Substitutions in a minibinder against a Mesorhizobium acetyltransferase

A phenylalanine on a β-strand lay in the middle of the modelled binding site on the target, a GCN5-related N-acetyltransferase from Mesorhizobium, with helices alongside it and arginines nearby. The binder was a 77-residue miniprotein. All structures and effects on binding came from a computer model's assessment of the interface, not from measurement.

Target sequence: MAPRLQAEHDLPSAELDAVEERLRDYNRRLTGRDDDRALIFALRDEHGRAVGIAAGYSWAGIAGLTLMWVDETYRGLGHGRKLLNAFVAEAAARGSLRIWVSTHNFQAPGLYEKAGFERMSELTGWPEGQSNIILCKTIQST

Starting design: GVRIEQLPDGYLHVVASFDGFTLEYVIRLPRPYDFEDDDDVEELVEYILTVLSSVFDYTEEEAERVRDELRRELRRQ

In silico complex, binder last:
Amino acid sequence: MAPRLQAEHDLPSAELDAVEERLRDYNRRLTGRDDDRALIFALRDEHGRAVGIAAGYSWAGIAGLTLMWVDETYRGLGHGRKLLNAFVAEAAARGSLRIWVSTHNFQAPGLYEKAGFERMSELTGWPEGQSNIILCKTIQST
Amino acid sequence: GVRIEQLPDGYLHVVASFDGFTLEYVIRLPRPYDFEDDDDVEELVEYILTVLSSVFDYTEEEAERVRDELRRELRRQ
Repeated sequence: MAPRLQAEHDLPSAELDAVEERLRDYNRRLTGRDDDRALIFALRDEHGRAVGIAAGYSWAGIAGLTLMWVDETYRGLGHGRKLLNAFVAEAAARGSLRIWVSTHNFQAPGLYEKAGFERMSELTGWPEGQSNIILCKTIQST
Repeated sequence: GVRIEQLPDGYLHVVASFDGFTLEYVIRLPRPYDFEDDDDVEELVEYILTVLSSVFDYTEEEAERVRDELRRELRRQ
């Protein structure tokens, strides 16, 4: 029977998570690399509320930082830099050779550049007049 | 203080508090560790302390206290 194409912008996150796990299984089988895992640091205040998060993953010698956030009331105090440094240190300890991050030009790309990330590419027009920047840091060069 | 809990599939959940903040993260152990083996425990202590020290500005004395707490927590696993 022919499958049906349908736009579903409200697809439950659990369904997408299951599909993503099947894709990861496929990647593991094709590459022999089953070392994918989450890499997440959460900084919390005295009441247990998250005030900073650095989150991503590591796999096959590369780590990706997919979320970097510090609550506005805690910005400008070095927390973002410290979380980034912790993320880099854990990625290195896991054996990652490179880390990538994607950020918009109006966010804080300087945070990454000061930590030794270098710009690799830029997608302009996202939104109009702005861009998204991919940066990469090499952790180990033998 | 520091707390460590062993999670399924070779993960450790690490929670460390310092100077009014708590850092929380999960690490995957790259190999089986024997938490009663002093060499294995010391390797993990230094690994975890390296990460914590990148976030918290420990003095030498504070870092040594954190090492002791990490040893105790790992030995309880």

In the starting design, the binder's third strand paired with target A42 and R44 through backbone hydrogen bonds. Binder L23, Y25 and V51 gathered around the phenylalanine, F41, while the binder's first helix ran along target K82, N85 and A93.

The first variant, E24W in the third strand, was predicted to weaken binding. Binder E24 had made a backbone hydrogen bond with target A42 and a salt bridge with R44. Tryptophan cannot form that salt bridge, a possible reason for the decline, although the model could not place the variant reliably.

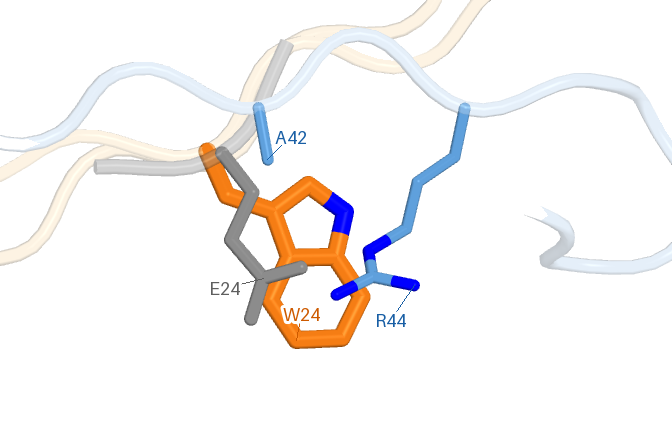
E24W beside target A42 and R44, with the old side chain in gray, the new one in orange and target residues in blue. Each close-up shows one of several predicted models, with close polar atoms joined by dashes; a bond that most other predictions lack is treated as absent in the text.

S54Q, in the first helix, made the design far more likely to bind, by the model, and was kept. Serine had touched only target N85, whereas glutamine also reached A86 and A89. The longer side chain presumably covered more of the neighbouring helix, where the small alanines left room.

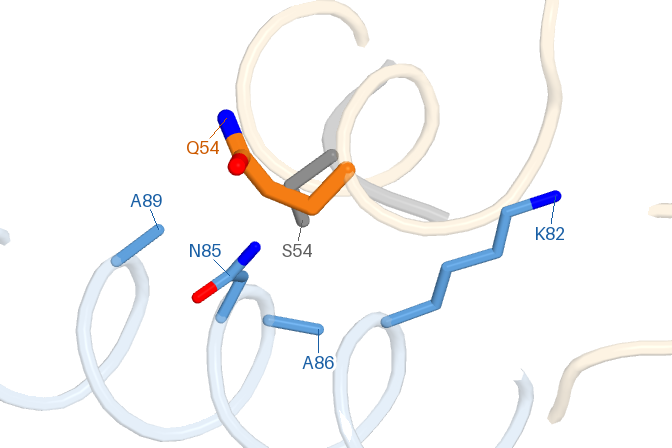
S54Q with target K82, N85, A86 and A89.

Y11D, in the second strand, was predicted to strengthen binding further and was carried forward. The tyrosine had rested against target R37 and hydrogen-bonded to it. Aspartate formed a salt bridge instead, suggesting that an opposite charge suited this arginine better than a neutral ring.

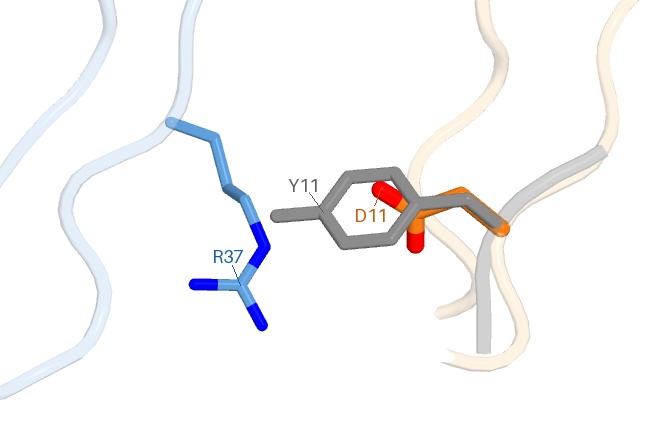
Y11D beside target R37.

The loop substitution P30M also strengthened predicted binding, joining S54Q and Y11D in the best design so far. Proline had made no consistent contact with the target. Methionine lay against target R94, probably by fitting its flexible, nonpolar side chain along the arginine's hydrocarbon stem.

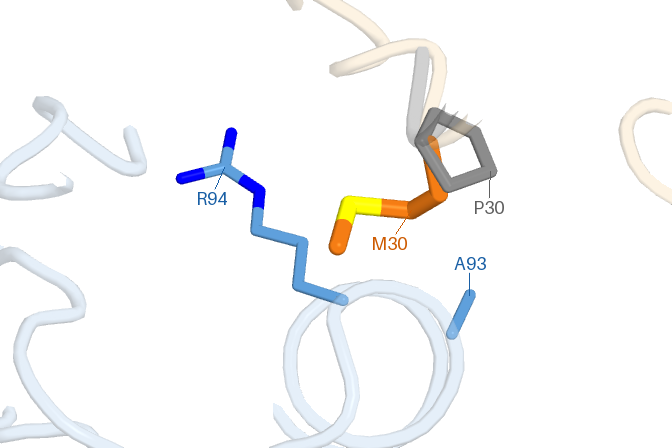
P30M near target A93 and R94.

With M30E, the design was less likely to bind, by the model, so methionine stayed. Glutamate still touched target R94 but formed no salt bridge. It may have paid the cost of partly burying a charge without gaining a partner.

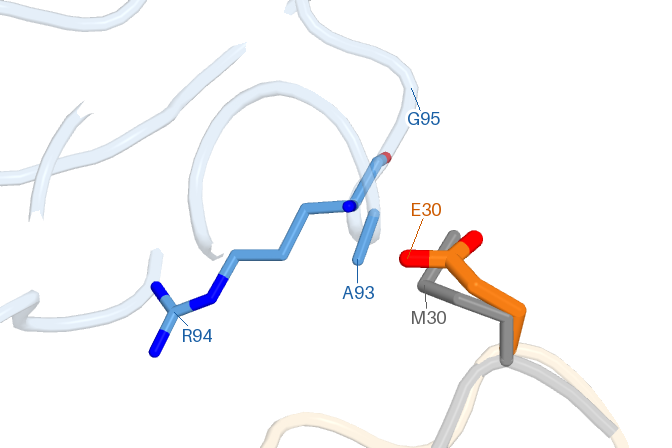
M30E with target A93, R94 and G95.

The combination of F21V, L23M and R28W was predicted to weaken binding greatly. Binder F21 had occupied a pocket of target L43, V51, Y74 and H79, and binder L23 had covered target F41 and L43. In the binder's loop, R28 had engaged target D35, R37, E90 and R94. The variant had no dependable modelled position, and no single substitution could be blamed.

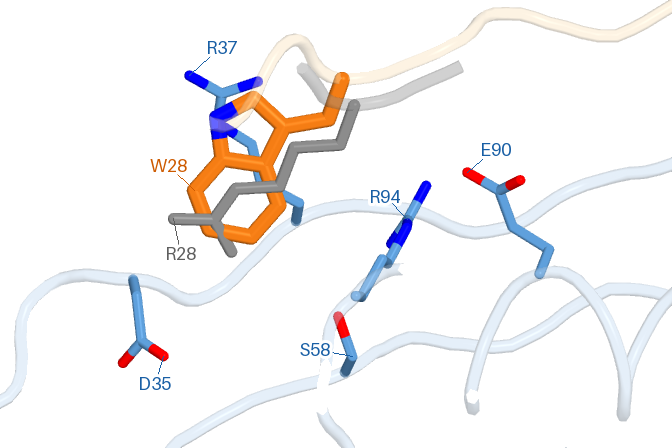
R28W among target D35, R37, S58, E90 and R94.

F21I alone lowered the modelled likelihood of binding. Isoleucine kept the contact with target L43 but lost those with target V51, Y74 and H79. A shorter, branched side chain apparently could not span the pocket as the ring had.

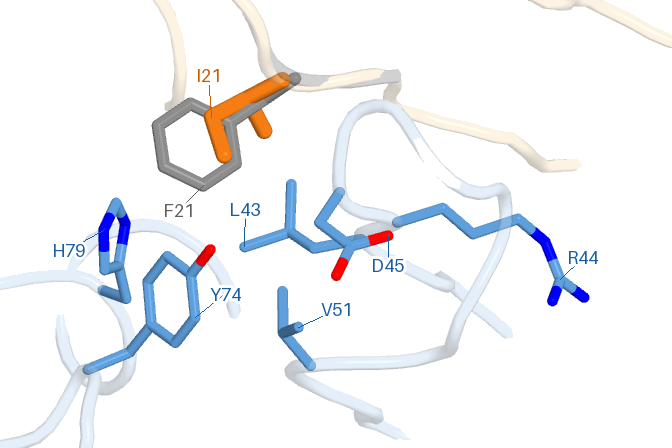
F21I with target L43, V51, Y74 and H79.

A variant carrying G20Y, T22L and V51F was far less likely to bind, by the model. The backbones of binder G20 and T22 had paired with target E46 and R44, respectively, and binder V51 had touched target F41. Larger side chains may have crowded this arrangement, but the predicted complex was too uncertain to show it.

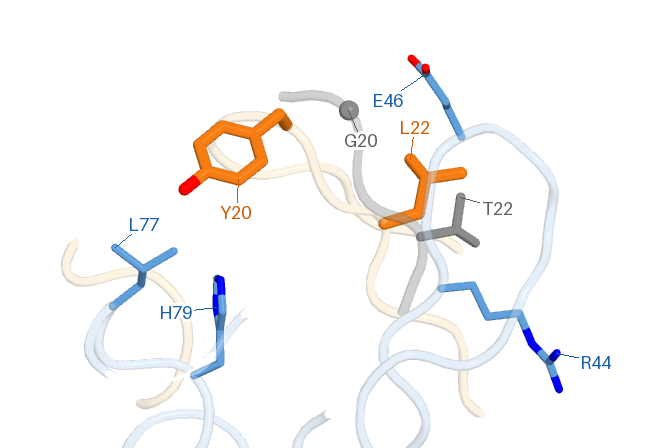
T22L and G20Y near target R44, E46, L77 and H79.

D11R sharply weakened predicted binding. The salt bridge with target R37 disappeared, and the new arginine found no steady partner. Binder R28 also lost its backbone hydrogen bond to target E90 while gaining packing against D35. Together with Y11D, this suggested that R37 favored a negative neighbour and repelled a positive one.

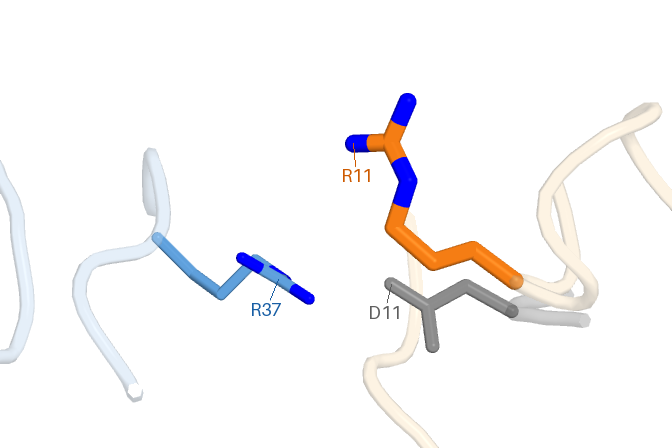
D11R beside target R37.

Together, T22I, Y25R and Y47F made binding much less likely in the model, which gave no trustworthy placement. Binder T22 had paired with target R44, binder Y25 had rested on target F41, and binder Y47 had touched target A93 and hydrogen-bonded to E90. A charge beside F41 was one plausible cost, but the effects were not separated.

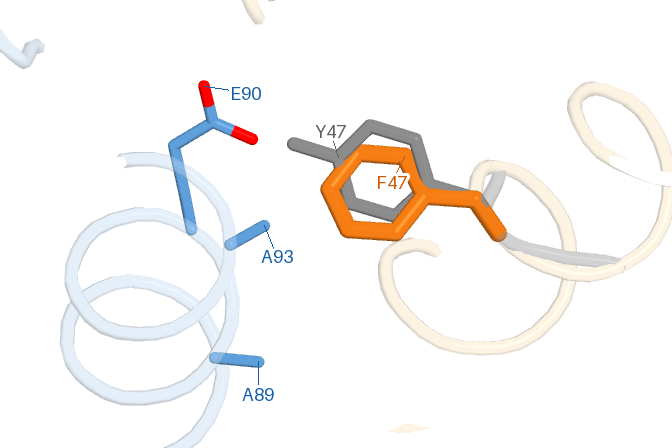
Y47F, with the variant laid onto the earlier design's pose, near target A89, E90 and A93.

R28P left predicted binding about the same and was not adopted. Proline still touched target R37 and R94, giving up the hydrogen bonds to D35 and E90 but removing a positive charge close to R37. Elsewhere, binder M30 lost contact with target R94, while binder Y47 and Q54 gained packing against target E90 and A89. These gains and losses may have cancelled.

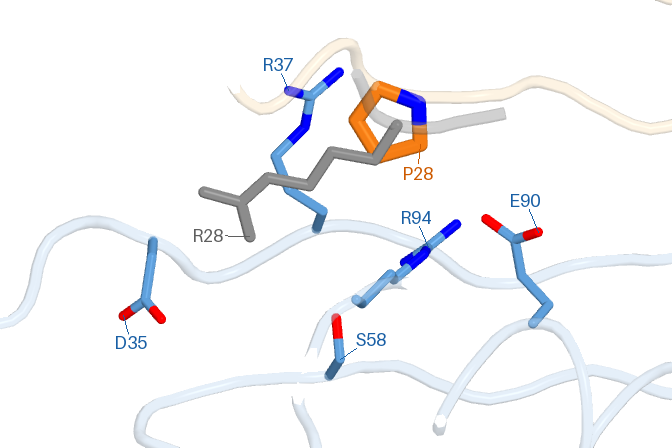
R28P among target D35, R37, S58, E90 and R94.

F21W was predicted to weaken binding. Tryptophan retained the pocket contacts and also reached target R44 and D45, but binder L23 no longer touched target L43. The larger ring may have disturbed its neighbour's fit, so touching more residues brought no advantage.

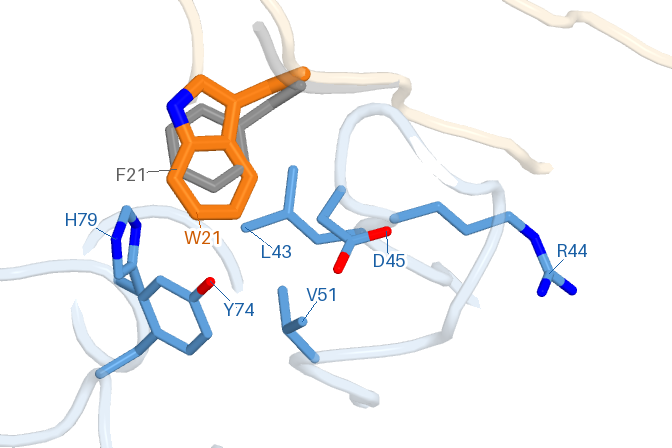
F21W with target L43, R44, D45, V51, Y74 and H79.

When F21W was combined with E24D and D57A, the design was far less likely to bind, by the model, than the best design so far. Binder L23 again lost target L43, while D24 preserved the bonds to target A42 and R44. Alanine removed the salt bridge from binder D57 to target K82, a possible further cost that no variant isolated.

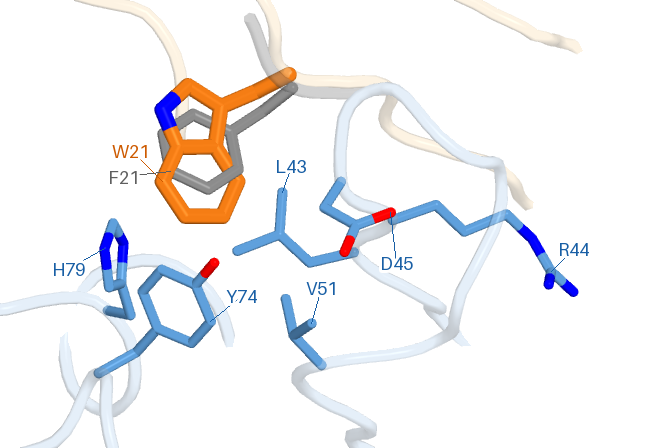
F21W near target L43, V51, Y74 and H79.

F21Y, I27S and Y47L together were predicted to strengthen binding, and all three were carried forward. Tyrosine filled the same pocket as phenylalanine, and position 27 still only grazed target E90. Leucine gave up the hydrogen bond to E90 and most of the contact with target A93, and binder E24 lost its salt bridge. However, binder Y25 now reached E90, and binder V51 reached both A89 and E90. Closer seating against the target helix may have explained the gain, which belonged to the set as a whole.

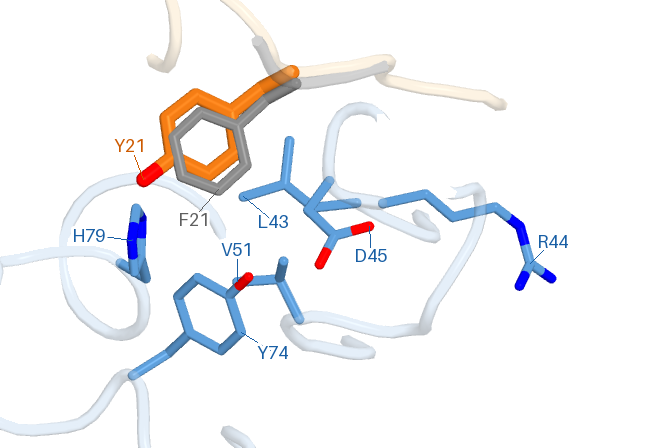
F21Y with target L43, V51, Y74 and H79.

On this new background, M30L made no appreciable difference to predicted binding, and methionine was retained. Leucine lay against target R94 just as methionine had, consistent with either nonpolar side chain serving there.

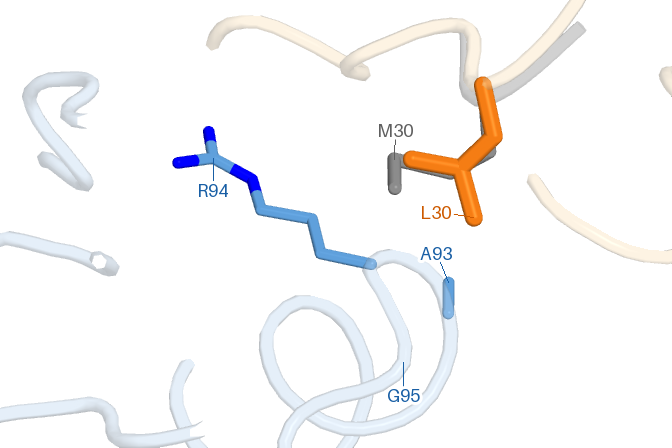
M30L with target A93, R94 and G95.

Predicted binding fell steeply with Y25W, R28E and V51Y. Binder Y25 and V51 had both contacted target F41 and E90, so enlarging both may have overfilled that space. Glutamate at 28 could also have been repelled by target D35 and E90, the arginine's former partners. Without a reliable structure, neither explanation could be checked.

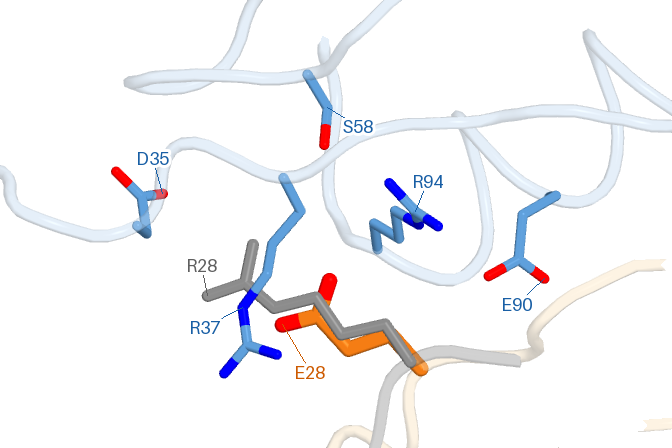
R28E among target D35, R37, S58, E90 and R94.

The variant with D11H, Y21V and V55I was less likely to bind, by the model. Histidine touched target R37 without a salt bridge, and valine at 21 reached only target L43, as isoleucine had. Binder I55 added target L83 and A86 to its contact with K82, and binder D9 and E24 gained salt bridges with target R37 and R44. These additions apparently did not offset the losses, which included the hydrogen bond from binder R28 to target D35.

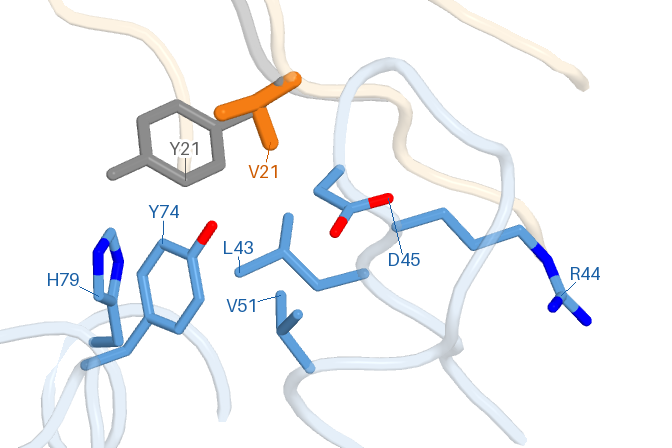
Y21V with target L43, V51, Y74 and H79.

D9Q, L23D and Y25F were jointly predicted to weaken binding severely, leaving the binder's placement uncertain. Binder D9 had only brushed target R37, whereas binder L23 had covered target F41 and L43, and binder Y25 had met F41 and E90. Aspartate on that nonpolar surface seemed the likeliest cause, although it was not tested alone.

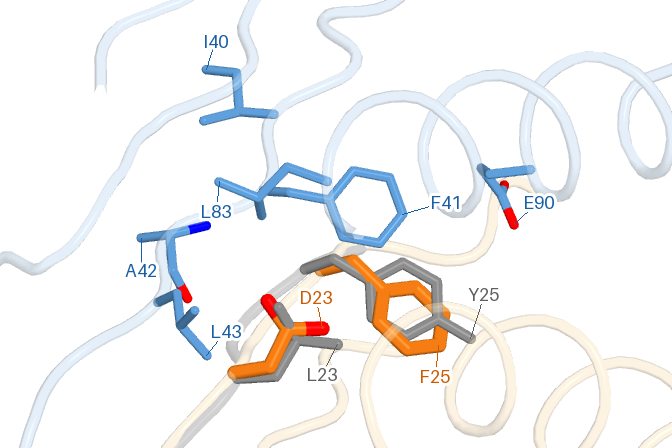
L23D and Y25F, with the variant laid onto the earlier design's pose, near target F41, L43, L83 and E90.

With Y21F, S27A and R28Y, the modelled likelihood of binding was essentially unchanged, and the set was not kept. Phenylalanine held the same pocket, and alanine remained at the fringe of target E90. Tyrosine at 28 lost target D35 but kept R37, R94 and the backbone bond to E90, while binder E24 regained its salt bridge with target R44. The interface was thus largely preserved.

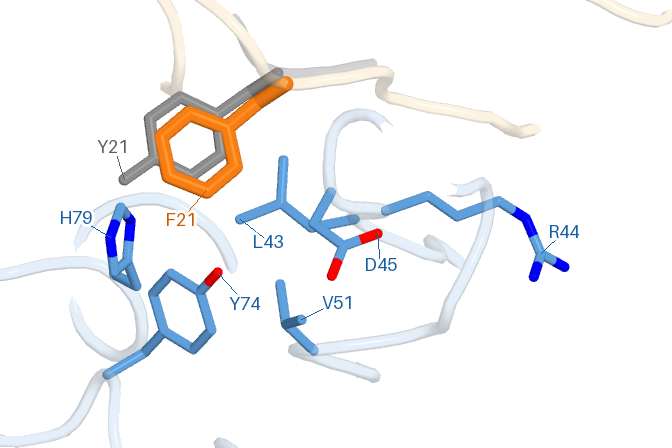
Y21F with target L43, V51, Y74 and H79.

The best design overall carried Y11D, F21Y, I27S, P30M, Y47L and S54Q. By the model, it was far more likely to bind than the starting design, and its interface was predicted with confidence.

Final design: GVRIEQLPDGDLHVVASFDGYTLEYVSRLMRPYDFEDDDDVEELVELILTVLSQVFDYTEEEAERVRDELRRELRRQ

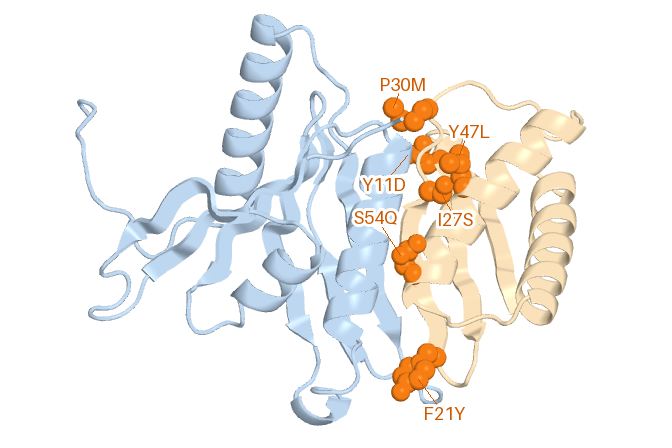
The whole final complex, with the target in pale blue, the binder in pale orange and side chains that differ from the start as orange spheres.

The predictions favored a binder whose backbone at positions 20, 22 and 24 paired with target E46, R44 and A42, with phenylalanine or tyrosine at 21 filling the pocket by target Y74 and H79. Binder L23, Y25 and V51 covered target F41. Every variant that altered them fared far worse, though always with several substitutions at once. Around this core, single substitutions supported glutamine at 54 against the target helix, aspartate at 11 opposite target R37, and methionine or leucine at 30 against target R94. Binder positions 27 and 28 appeared more tolerant.

The predictions argued against isoleucine or tryptophan at binder position 21, tryptophan at 24, arginine at 11 and glutamate at 30. Less directly, they favored keeping binder D57 opposite target K82 and avoiding charge or extra bulk over target F41.